# Reading an antibody interface with a YacL family protein

The starting design is an antibody Fv that sits against a YacL family protein from Pasteurella skyensis, mainly through its light chain. All structures and binding effects here are model predictions, not experimental findings.

Target: MEYQFTRTALGMIAKCSMEHEAFAYWINNELEGTSDLTLILNKVAECKKVYPSPFEWSLKGKEYSLYIENDEVTVKANNLAATNIEKEQLEEGFDFYTQESFAICGIDDFEQFLLAYQSF

Starting design: VH: EVQLVESGGGLVQPGGSLRLSCAASGFTISNLYMHWVRQAPGKGLEWVASIDGSNGNTYYADSVKGRFTISADTSKNTAYLQMNSLRAEDTAVYYCARSADGGSLGSRLAMGYWGQGTLVTVSS VL: DIQMTQSPSSLSASVGDRVTITCRASQSEFSIFAWYQQKPGKAPKLLIYSAFILQSGVPSRFSGSRSGTDFTLTISSLQPEDFATYYCQQINLLLAQWTFGQGTKVEIK

Predicted structure:
Amino acid sequence: MEYQFTRTALGMIAKCSMEHEAFAYWINNELEGTSDLTLILNKVAECKKVYPSPFEWSLKGKEYSLYIENDEVTVKANNLAATNIEKEQLEEGFDFYTQESFAICGIDDFEQFLLAYQSF
Amino acid sequence: EVQLVESGGGLVQPGGSLRLSCAASGFTISNLYMHWVRQAPGKGLEWVASIDGSNGNTYYADSVKGRFTISADTSKNTAYLQMNSLRAEDTAVYYCARSADGGSLGSRLAMGYWGQGTLVTVSS
Amino acid sequence: DIQMTQSPSSLSASVGDRVTITCRASQSEFSIFAWYQQKPGKAPKLLIYSAFILQSGVPSRFSGSRSGTDFTLTISSLQPEDFATYYCQQINLLLAQWTFGQGTKVEIK
Repeated sequence: MEYQFTRTALGMIAKCSMEHEAFAYWINNELEGTSDLTLILNKVAECKKVYPSPFEWSLKGKEYSLYIENDEVTVKANNLAATNIEKEQLEEGFDFYTQESFAICGIDDFEQFLLAYQSF
Repeated sequence: EVQLVESGGGLVQPGGSLRLSCAASGFTISNLYMHWVRQAPGKGLEWVASIDGSNGNTYYADSVKGRFTISADTSKNTAYLQMNSLRAEDTAVYYCARSADGGSLGSRLAMGYWGQGTLVTVSS
Repeated sequence: DIQMTQSPSSLSASVGDRVTITCRASQSEFSIFAWYQQKPGKAPKLLIYSAFILQSGVPSRFSGSRSGTDFTLTISSLQPEDFATYYCQQINLLLAQWTFGQGTKVEIK
């Protein structure tokens, strides 16, 4: 997972590589300050502590939701369910997500992304 | 209840000056963005100026740089737009706006609440 | 300067129609997008910020989406109160500039 943070005149913004762009959209638009960041980092630590035992946790945002499932982290746009139904009906085997609406990475990569965001 | 009330509009000759006021109630202007947006008769919206209430930084559209000054007085909970060297093309309804609710970058920078506007007419 | 191209400039629609308005930015890096509604003689009202996020109190029939430099406002089922002019806005974080599109007037058919 590749990412870059930039301080701009109006604030800090994240960019991620093409396959992980949804993580950038999530962190730029859904993360509401340090209390959310602390909560999420604590859940990442909890997940790693119990691994390989099952772990599931999610955080629903206004338009993007975060899912931690075992050793994988997923960001999804909230409106994908209706789109997924229509896509299945039209083209079998076609991906239901775009780079801007869905991303997945390993728990360690996600932790490093958050720690880099926190320290930047 | 969040309210923004603009005042200070009127008729002015080219080259003249006006100061617009935006009186805020139901919130404090500290730690919020305050904006001025104008709309010429029958035209679209044009951003004019913004001020970050948390640090006092100001930002201007190129069309008004050097002529207009945005400011804020937290003791009066009021934002101001000082308009100098006015031109005919500055004729518009001037709206005041503030941040949306929330602490994200996007909510702070968006124009979440608006006043009803004050008319400025610049004519010879 | 950053240019916003909003299309269409006007459209006619009936109650119940799905309406789509598109805004294209000349560049979208380090930018945040918003959508506003304005009725005649009234101040604008924020509908969507951060391209996707619905402002509090805005009906769920409004939604925003992005594909590259194209930003879209969708009204899933047009209501009588939705006949208005809609503006997109780009906020360029590097230049510290707020730029509105030209507007789209949605009229009753």

Binder residues carry H: for the heavy chain or L: for the light, and target residues have no prefix. Numbering is sequential along each chain.

H:Tyr59, H:Leu109, L:Leu93, L:Ala96 and L:Trp98 gather around Leu10 in a target loop. On the adjoining strands, L:Phe30 lies across Thr6, Ile13 and Lys15. CDR-L2 meets a more polar patch around Asn29 and Glu63, while CDR-H3 reaches Glu32. Each variant is made from the best design so far and compared with it.

## L:F52S/L:I53Y

Q: In CDR-L2, L:Phe52 rests on Tyr64, and L:Ile53 on Asn29 and Glu63. What happens when they become serine and tyrosine?

A: The variant is predicted to bind better, and both mutations are kept. L:Ser52 only grazes Glu63, but L:Tyr53 spans Asn29, Glu30, Lys62 and Glu63, hydrogen-bonding to Glu30. A ring with a polar tip plausibly suits this patch, though the two mutations are not tested apart.

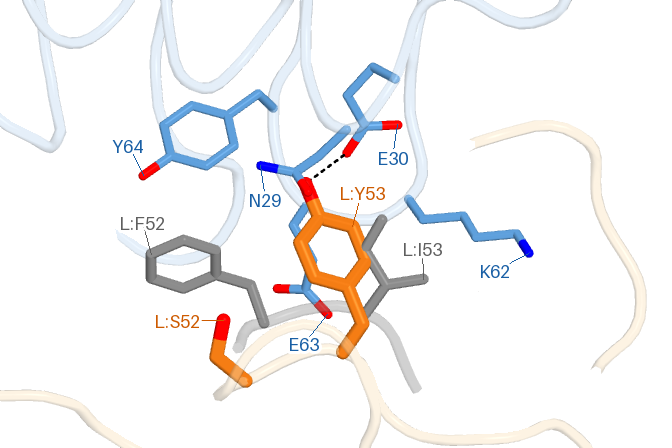
L:F52S/L:I53Y near Asn29, Glu30, Lys62, Glu63 and Tyr64, with old side chains gray, new ones orange and target residues blue. Throughout, dashed lines are the polar contacts of just the one model drawn; the discussion ignores those that don't recur across predictions.

## L:L93W/L:L94Y

Q: In CDR-L3, L:Leu93 touches Thr8, Leu10 and Ile13 while its backbone hydrogen-bonds to Thr8, Ala9 and Leu10. L:Leu94 leans on Thr8. How do tryptophan and tyrosine fare in their places?

A: Predicted binding is far weaker. The complex cannot be modelled reliably, so crowding by the larger rings is only a guess.

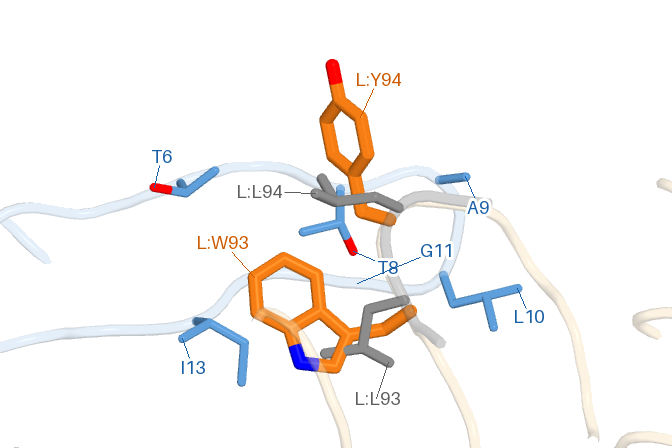
L:L93W/L:L94Y laid onto the earlier design's pose, near Thr8, Ala9, Leu10 and Ile13.

## L:F30S/L:L93F

Q: L:Phe30 in CDR-L1 now covers Thr6, Thr8, Ile13 and Lys15. Suppose it becomes serine while L:Leu93, against Leu10, becomes phenylalanine?

A: The pair is predicted to diminish binding greatly. No trustworthy placement emerges; lost cover over the strands, added bulk at the loop, or both could be responsible.

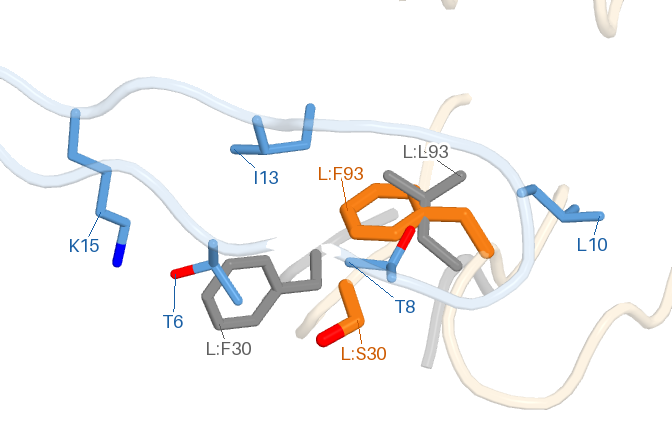
L:F30S/L:L93F with Thr6, Thr8, Leu10, Ile13 and Lys15.

## H:L105G/L:Y53K

Q: H:Leu105 in CDR-H3 contacts Gly11 and Ile13, and L:Tyr53 bonds to Glu30. What do glycine and lysine do there?

A: This variant is predicted to bind far worse, and its contacts are uncertain. Lysine might seem suited to the nearby glutamates, but both mutations remove packing surface, which may matter more.

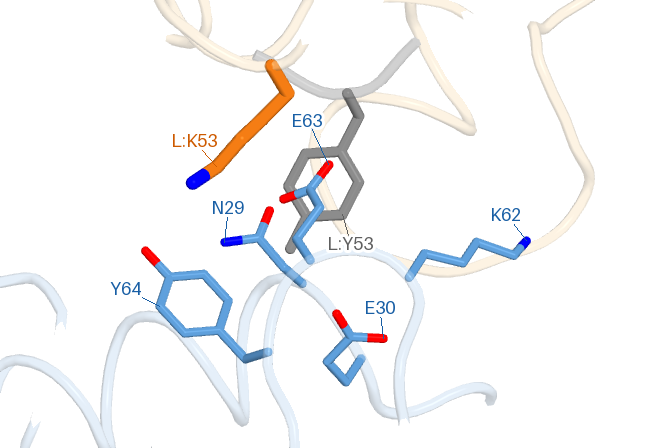
L:Y53K with Asn29, Glu30, Lys62, Glu63 and Tyr64.

## L:Y53L/L:L93F

Q: What if leucine replaces L:Tyr53 on the polar patch, and phenylalanine replaces L:Leu93 against Thr8, Leu10 and Ile13?

A: Predicted binding is much weaker, and the binder shifts. L:Leu53 meets Glu63 and Tyr64, with no bond to Glu30. L:Phe93 keeps the backbone bond to Ala9 but loses those to Thr8 and Leu10. New hydrogen bonds from H:Tyr59 and L:Tyr49 apparently cannot compensate.

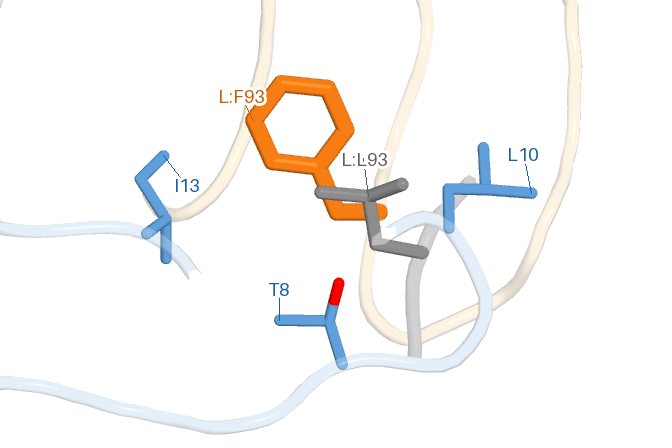
L:L93F with Thr8, Leu10 and Ile13.

## L:Y53R/L:L93T

Q: Take the same positions, L:Tyr53 by Glu30 and L:Leu93 by Leu10 and Ile13. What about arginine and threonine?

A: The design is predicted to bind much worse. L:Arg53 forms salt bridges with Glu30 and Glu32, and L:Thr93 keeps the backbone bonds and adds a side-chain bond to Thr8. However, they give up packing on Asn29, Glu63 and Ile13, and L:Ser50 loses its bond to Asn29. Polar contacts compete with water and may not repay those losses.

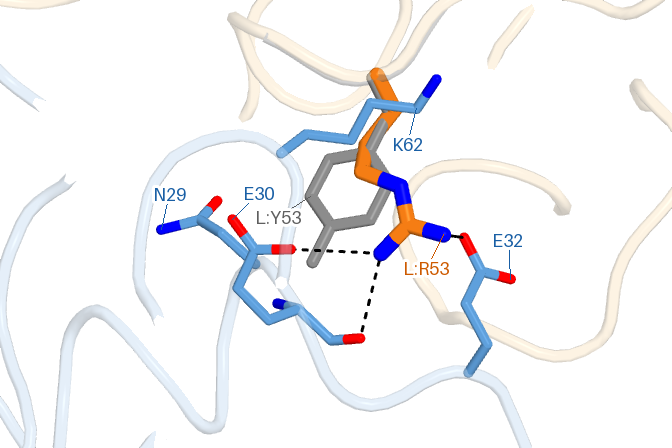
L:Y53R near Asn29, Glu30, Glu32 and Lys62, with the old binder laid onto the new pose.

## H:G103L

Q: H:Gly103 in CDR-H3 now only brushes Glu32. What follows from making it leucine?

A: The mutation is predicted to boost binding and is carried forward. H:Leu103 lies against Glu32 and hydrogen-bonds to it through its own backbone. Leucine probably adds contact surface and may steady a loop that glycine leaves flexible.

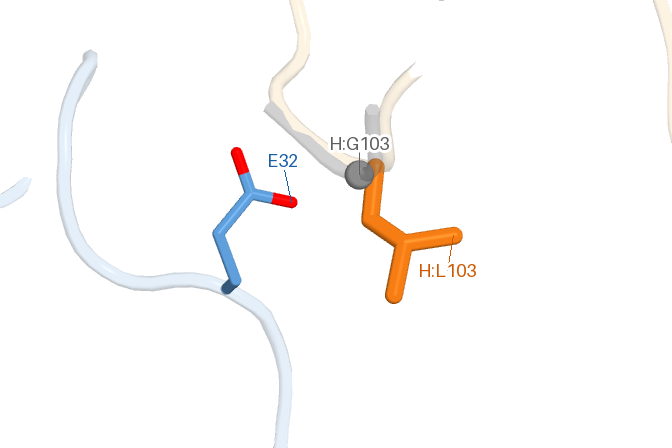
H:G103L beside Glu32.

## L:Y53D

Q: L:Tyr53 lies over Asn29, Glu30, Lys62 and Glu63. How does aspartate compare?

A: It is predicted to diminish binding sharply. L:Asp53 reaches only Glu63, bringing like charges together. Repulsion and the loss of the ring's contacts are the likely causes.

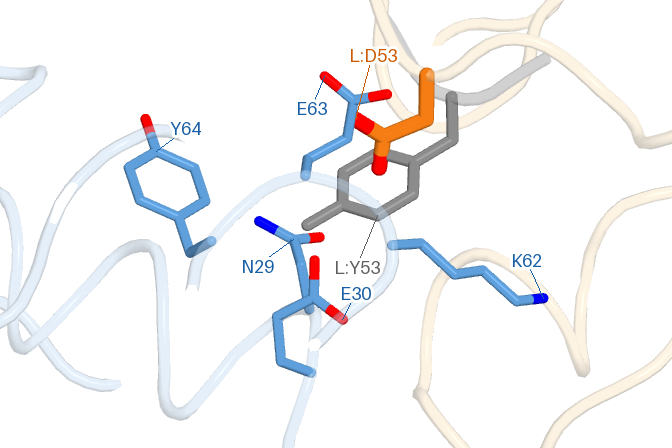
L:Y53D with Asn29, Glu30, Lys62, Glu63 and Tyr64.

## H:S104Q/L:F30W/L:L54E/L:L94Y

Q: H:Ser104 touches Asn29, L:Phe30 covers the strands, L:Leu54 skims Glu63 and L:Leu94 meets Thr8. What if they become glutamine, tryptophan, glutamate and tyrosine?

A: Predicted binding is weaker. H:Gln104 hydrogen-bonds to Glu32 and the Asn29 backbone, L:Tyr94 adds Thr6, and the other replacements keep similar contacts. H:Leu103 stops packing against Glu32, a possible cost, but no single mutation can be blamed.

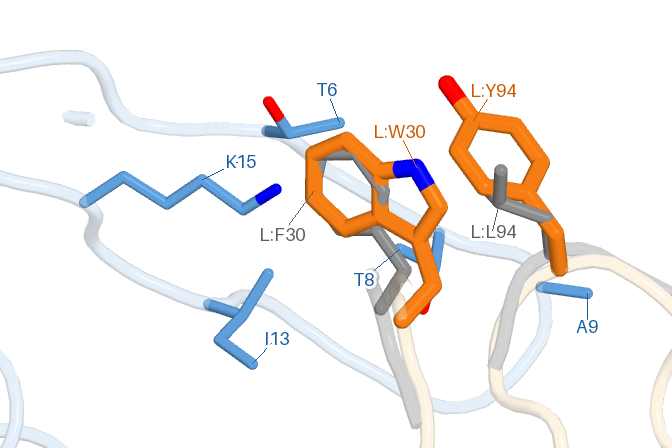
L:F30W/L:L94Y with Thr6, Thr8, Ala9, Ile13 and Lys15.

## L:E29D/L:Y49N

Q: L:Glu29 in CDR-L1 lies along Lys15 in a salt bridge, and framework residue L:Tyr49 hydrogen-bonds to Lys62. What comes of shortening them to aspartate and asparagine?

A: The variant is predicted to bind far worse. L:Asp29 retains the salt bridge without the packing, and L:Asn49 makes no lasting contact. Reach seems to matter at one or both sites.

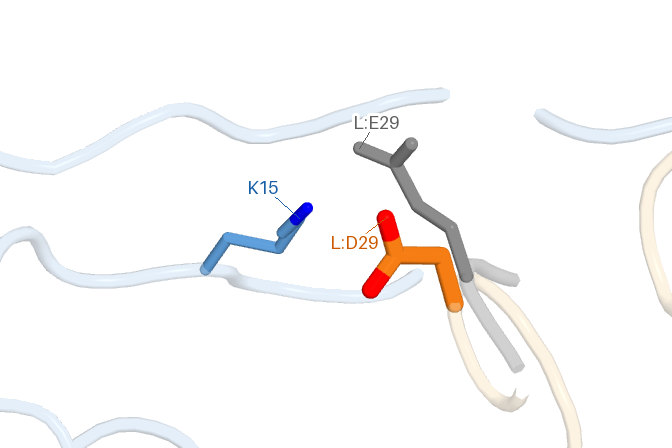
L:E29D beside Lys15.

## H:L105S

Q: H:Leu105 rests on Gly11. What does serine do in its place?

A: It is predicted to diminish binding. H:Ser105 makes only glancing contact with Met12 and Asn28. Glycine leaves the target backbone exposed, and a larger nonpolar side chain probably covers it better.

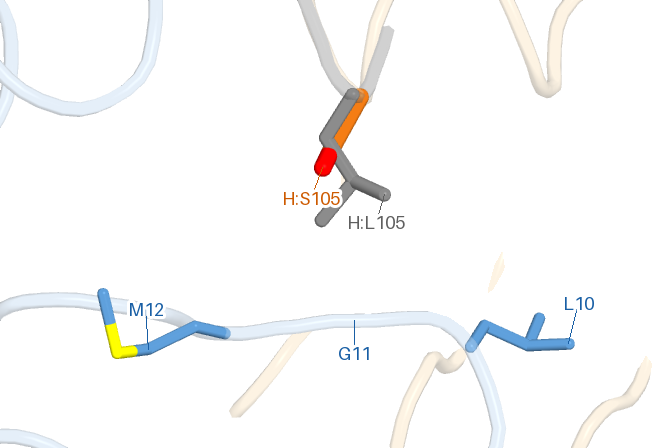
H:L105S with Leu10, Gly11 and Met12.

## L:S50L/L:Y53F/L:I91E/L:L94S

Q: L:Ser50 bonds to Asn29 and L:Tyr53 to Glu30, while L:Ile91 grazes Leu10 and L:Leu94 touches Thr8. How do leucine, phenylalanine, glutamate and serine fare?

A: This design is predicted to bind worse. L:Leu50 contacts Asn29 and Glu63, L:Phe53 moves to Glu63, Tyr64 and Asn79, and L:Glu91 and L:Ser94 make little or no contact. Hydrogen bonds rearrange elsewhere, with H:Leu103 losing its bond to Glu32. The missing CDR-L2 hydroxyls may contribute, although the mutations are not separated.

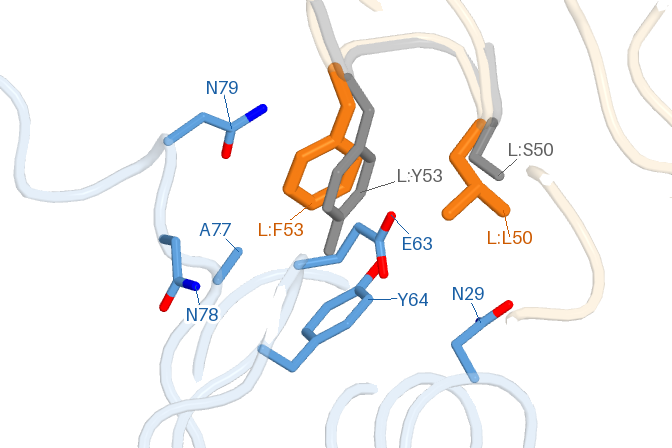
L:S50L/L:Y53F near Asn29, Glu63, Tyr64 and Asn79, with the old binder laid onto the new pose.

## H:S104A

Q: H:Ser104 in CDR-H3 sits against Asn29. What happens when alanine removes its hydroxyl?

A: Predicted binding is essentially unchanged, so serine stays. H:Ala104 touches Asn29 too, suggesting that the hydroxyl adds little.

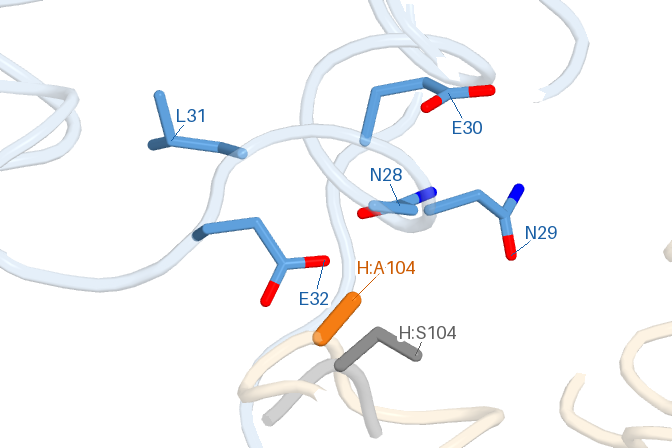
H:S104A with the target stretch from Asn28 to Glu32.

## L:F30Y/L:S50T

Q: L:Phe30 covers Thr6, Ile13 and Lys15, and L:Ser50 hydrogen-bonds to Asn29. What about tyrosine and threonine?

A: The variant is predicted to bind about as well, and is not adopted. L:Tyr30 adds a hydrogen bond to Thr6 and contact with Thr8, while L:Thr50 touches Asn29 without bonding to it. Gains and losses may cancel.

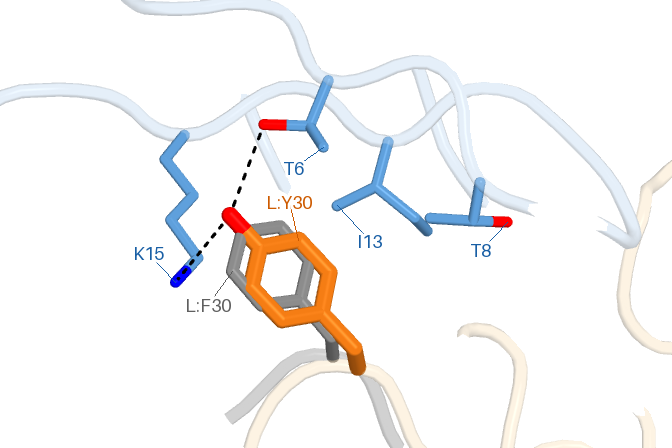
L:F30Y with Thr6, Thr8, Ile13 and Lys15.

## H:G102A/H:L105F/L:N92M/L:L93G

Q: H:Gly102 brushes Glu32, H:Leu105 covers Gly11, L:Asn92 skims Leu10 and L:Leu93 holds the target loop. Suppose they become alanine, phenylalanine, methionine and glycine?

A: Predicted binding is far weaker. H:Phe105 spreads over Leu10, Gly11 and Ile13, while H:Ala102 and L:Met92 offer little contact. L:Gly93 retains only the backbone bond to Ala9, and H:Leu103 loses its bond to Glu32. Removing the L:Leu93 side chain is a plausible cause, though not an isolated one.

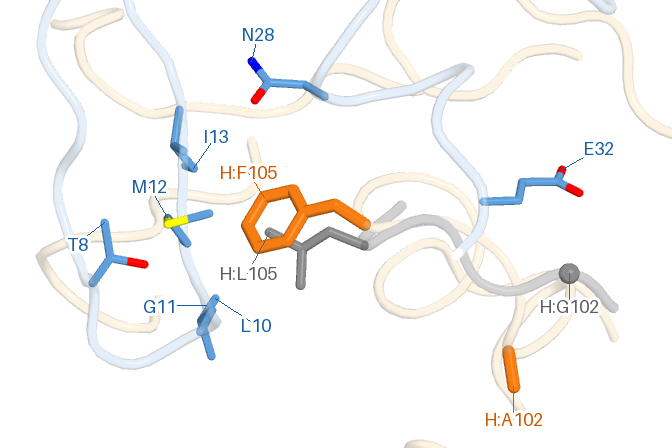
H:G102A/H:L105F near Leu10, Gly11, Ile13 and Glu32.

## H:S104A/L:F30Y/L:I32Y/L:S50T

Q: L:Ile32 in CDR-L1 has no stable target contact. What if it becomes tyrosine, alongside the mutations already seen at H:Ser104 and L:Ser50 by Asn29 and at L:Phe30 on the strands, to alanine, threonine and tyrosine?

A: Together they are predicted to boost binding, and all four are kept. L:Tyr32 packs against Ile13 and hydrogen-bonds to Asn29. L:Tyr30 again bonds to Thr6, and H:Ala104 and L:Thr50 touch Asn29, which L:Tyr53 releases. Because the other mutations make little difference in earlier variants, L:Tyr32 is the likeliest contributor, linking strand and helix, though it may depend on its companions.

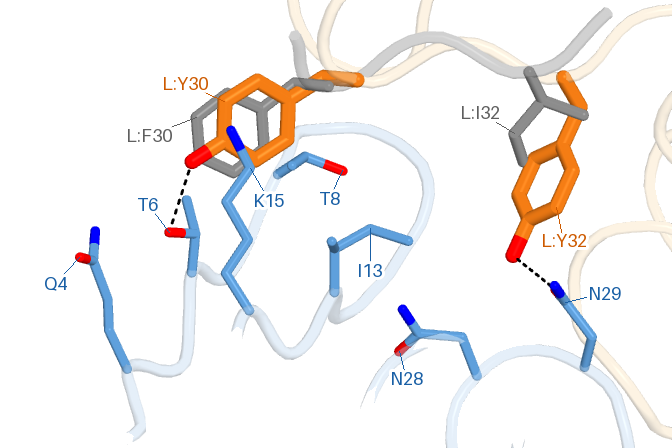
L:F30Y/L:I32Y near Thr6, Thr8, Ile13, Lys15 and Asn29.

## H:L109F

Q: H:Leu109 in CDR-H3 presses on Leu10. How does phenylalanine fare there?

A: The variant is predicted to bind much worse. H:Phe109 still meets Leu10, and L:Tyr32 gains a bond to the Asn28 backbone. But H:Tyr59 loses its bond to the Ala9 backbone, and H:Leu105 leaves Leu10 and Gly11. The ring probably overfills a snug pocket.

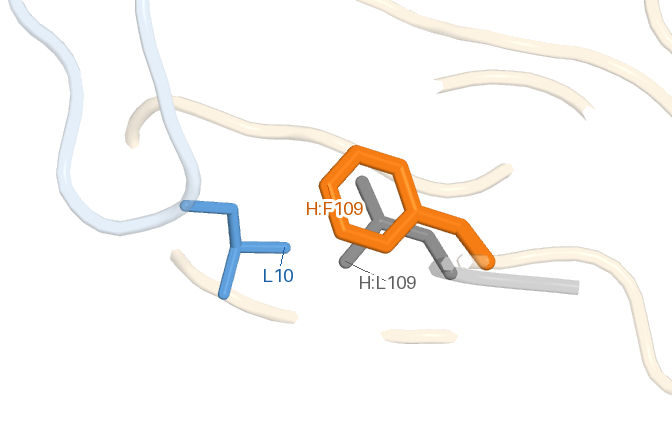
H:L109F beside Leu10.

## What this target wants

The best design overall carries H:G103L/H:S104A and L:F30Y/L:I32Y/L:S50T/L:F52S/L:I53Y. It is predicted to bind far better than the start, with a confidently modelled interface.

Final design: VH: EVQLVESGGGLVQPGGSLRLSCAASGFTISNLYMHWVRQAPGKGLEWVASIDGSNGNTYYADSVKGRFTISADTSKNTAYLQMNSLRAEDTAVYYCARSADGLALGSRLAMGYWGQGTLVTVSS VL: DIQMTQSPSSLSASVGDRVTITCRASQSEYSYFAWYQQKPGKAPKLLIYTASYLQSGVPSRFSGSRSGTDFTLTISSLQPEDFATYYCQQINLLLAQWTFGQGTKVEIK

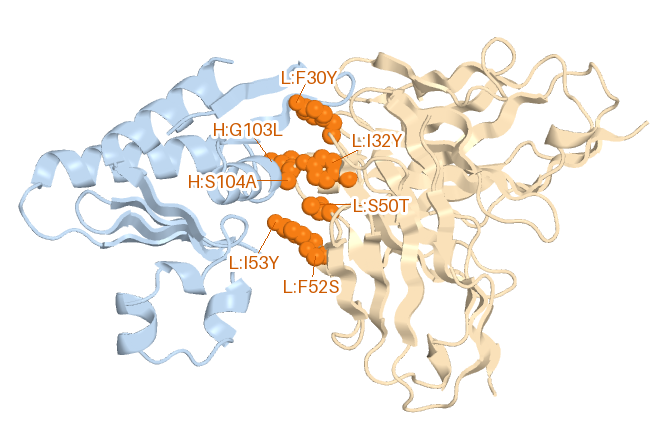
The whole final complex, with the target pale blue, the binder pale orange and side chains that differ from the start as orange spheres.

The predictions favor a close-fitting hydrophobic pocket around Leu10, built from H:Tyr59, H:Leu105, H:Leu109, L:Leu93, L:Ala96 and L:Trp98, with the L:Leu93 backbone bonded to the target loop. Along the strands, they favor an aromatic ring at L:30, tyrosine at L:32 reaching from Ile13 to Asn29, and glutamate at L:29 for Lys15. On the polar side, they favor residues that pack as well as hydrogen-bond, namely L:Tyr53 at Glu30 and H:Leu103 at Glu32, with L:Tyr49 reaching Lys62. A small residue suffices at H:104.

They disfavor extra bulk at H:109, a small polar residue at H:105 and negative charge at L:53. Every replacement of L:Leu93 also comes with far weaker predicted binding, although always alongside other mutations. Added salt bridges or hydrogen bonds appear to be a poor trade when they cost well-fitted packing.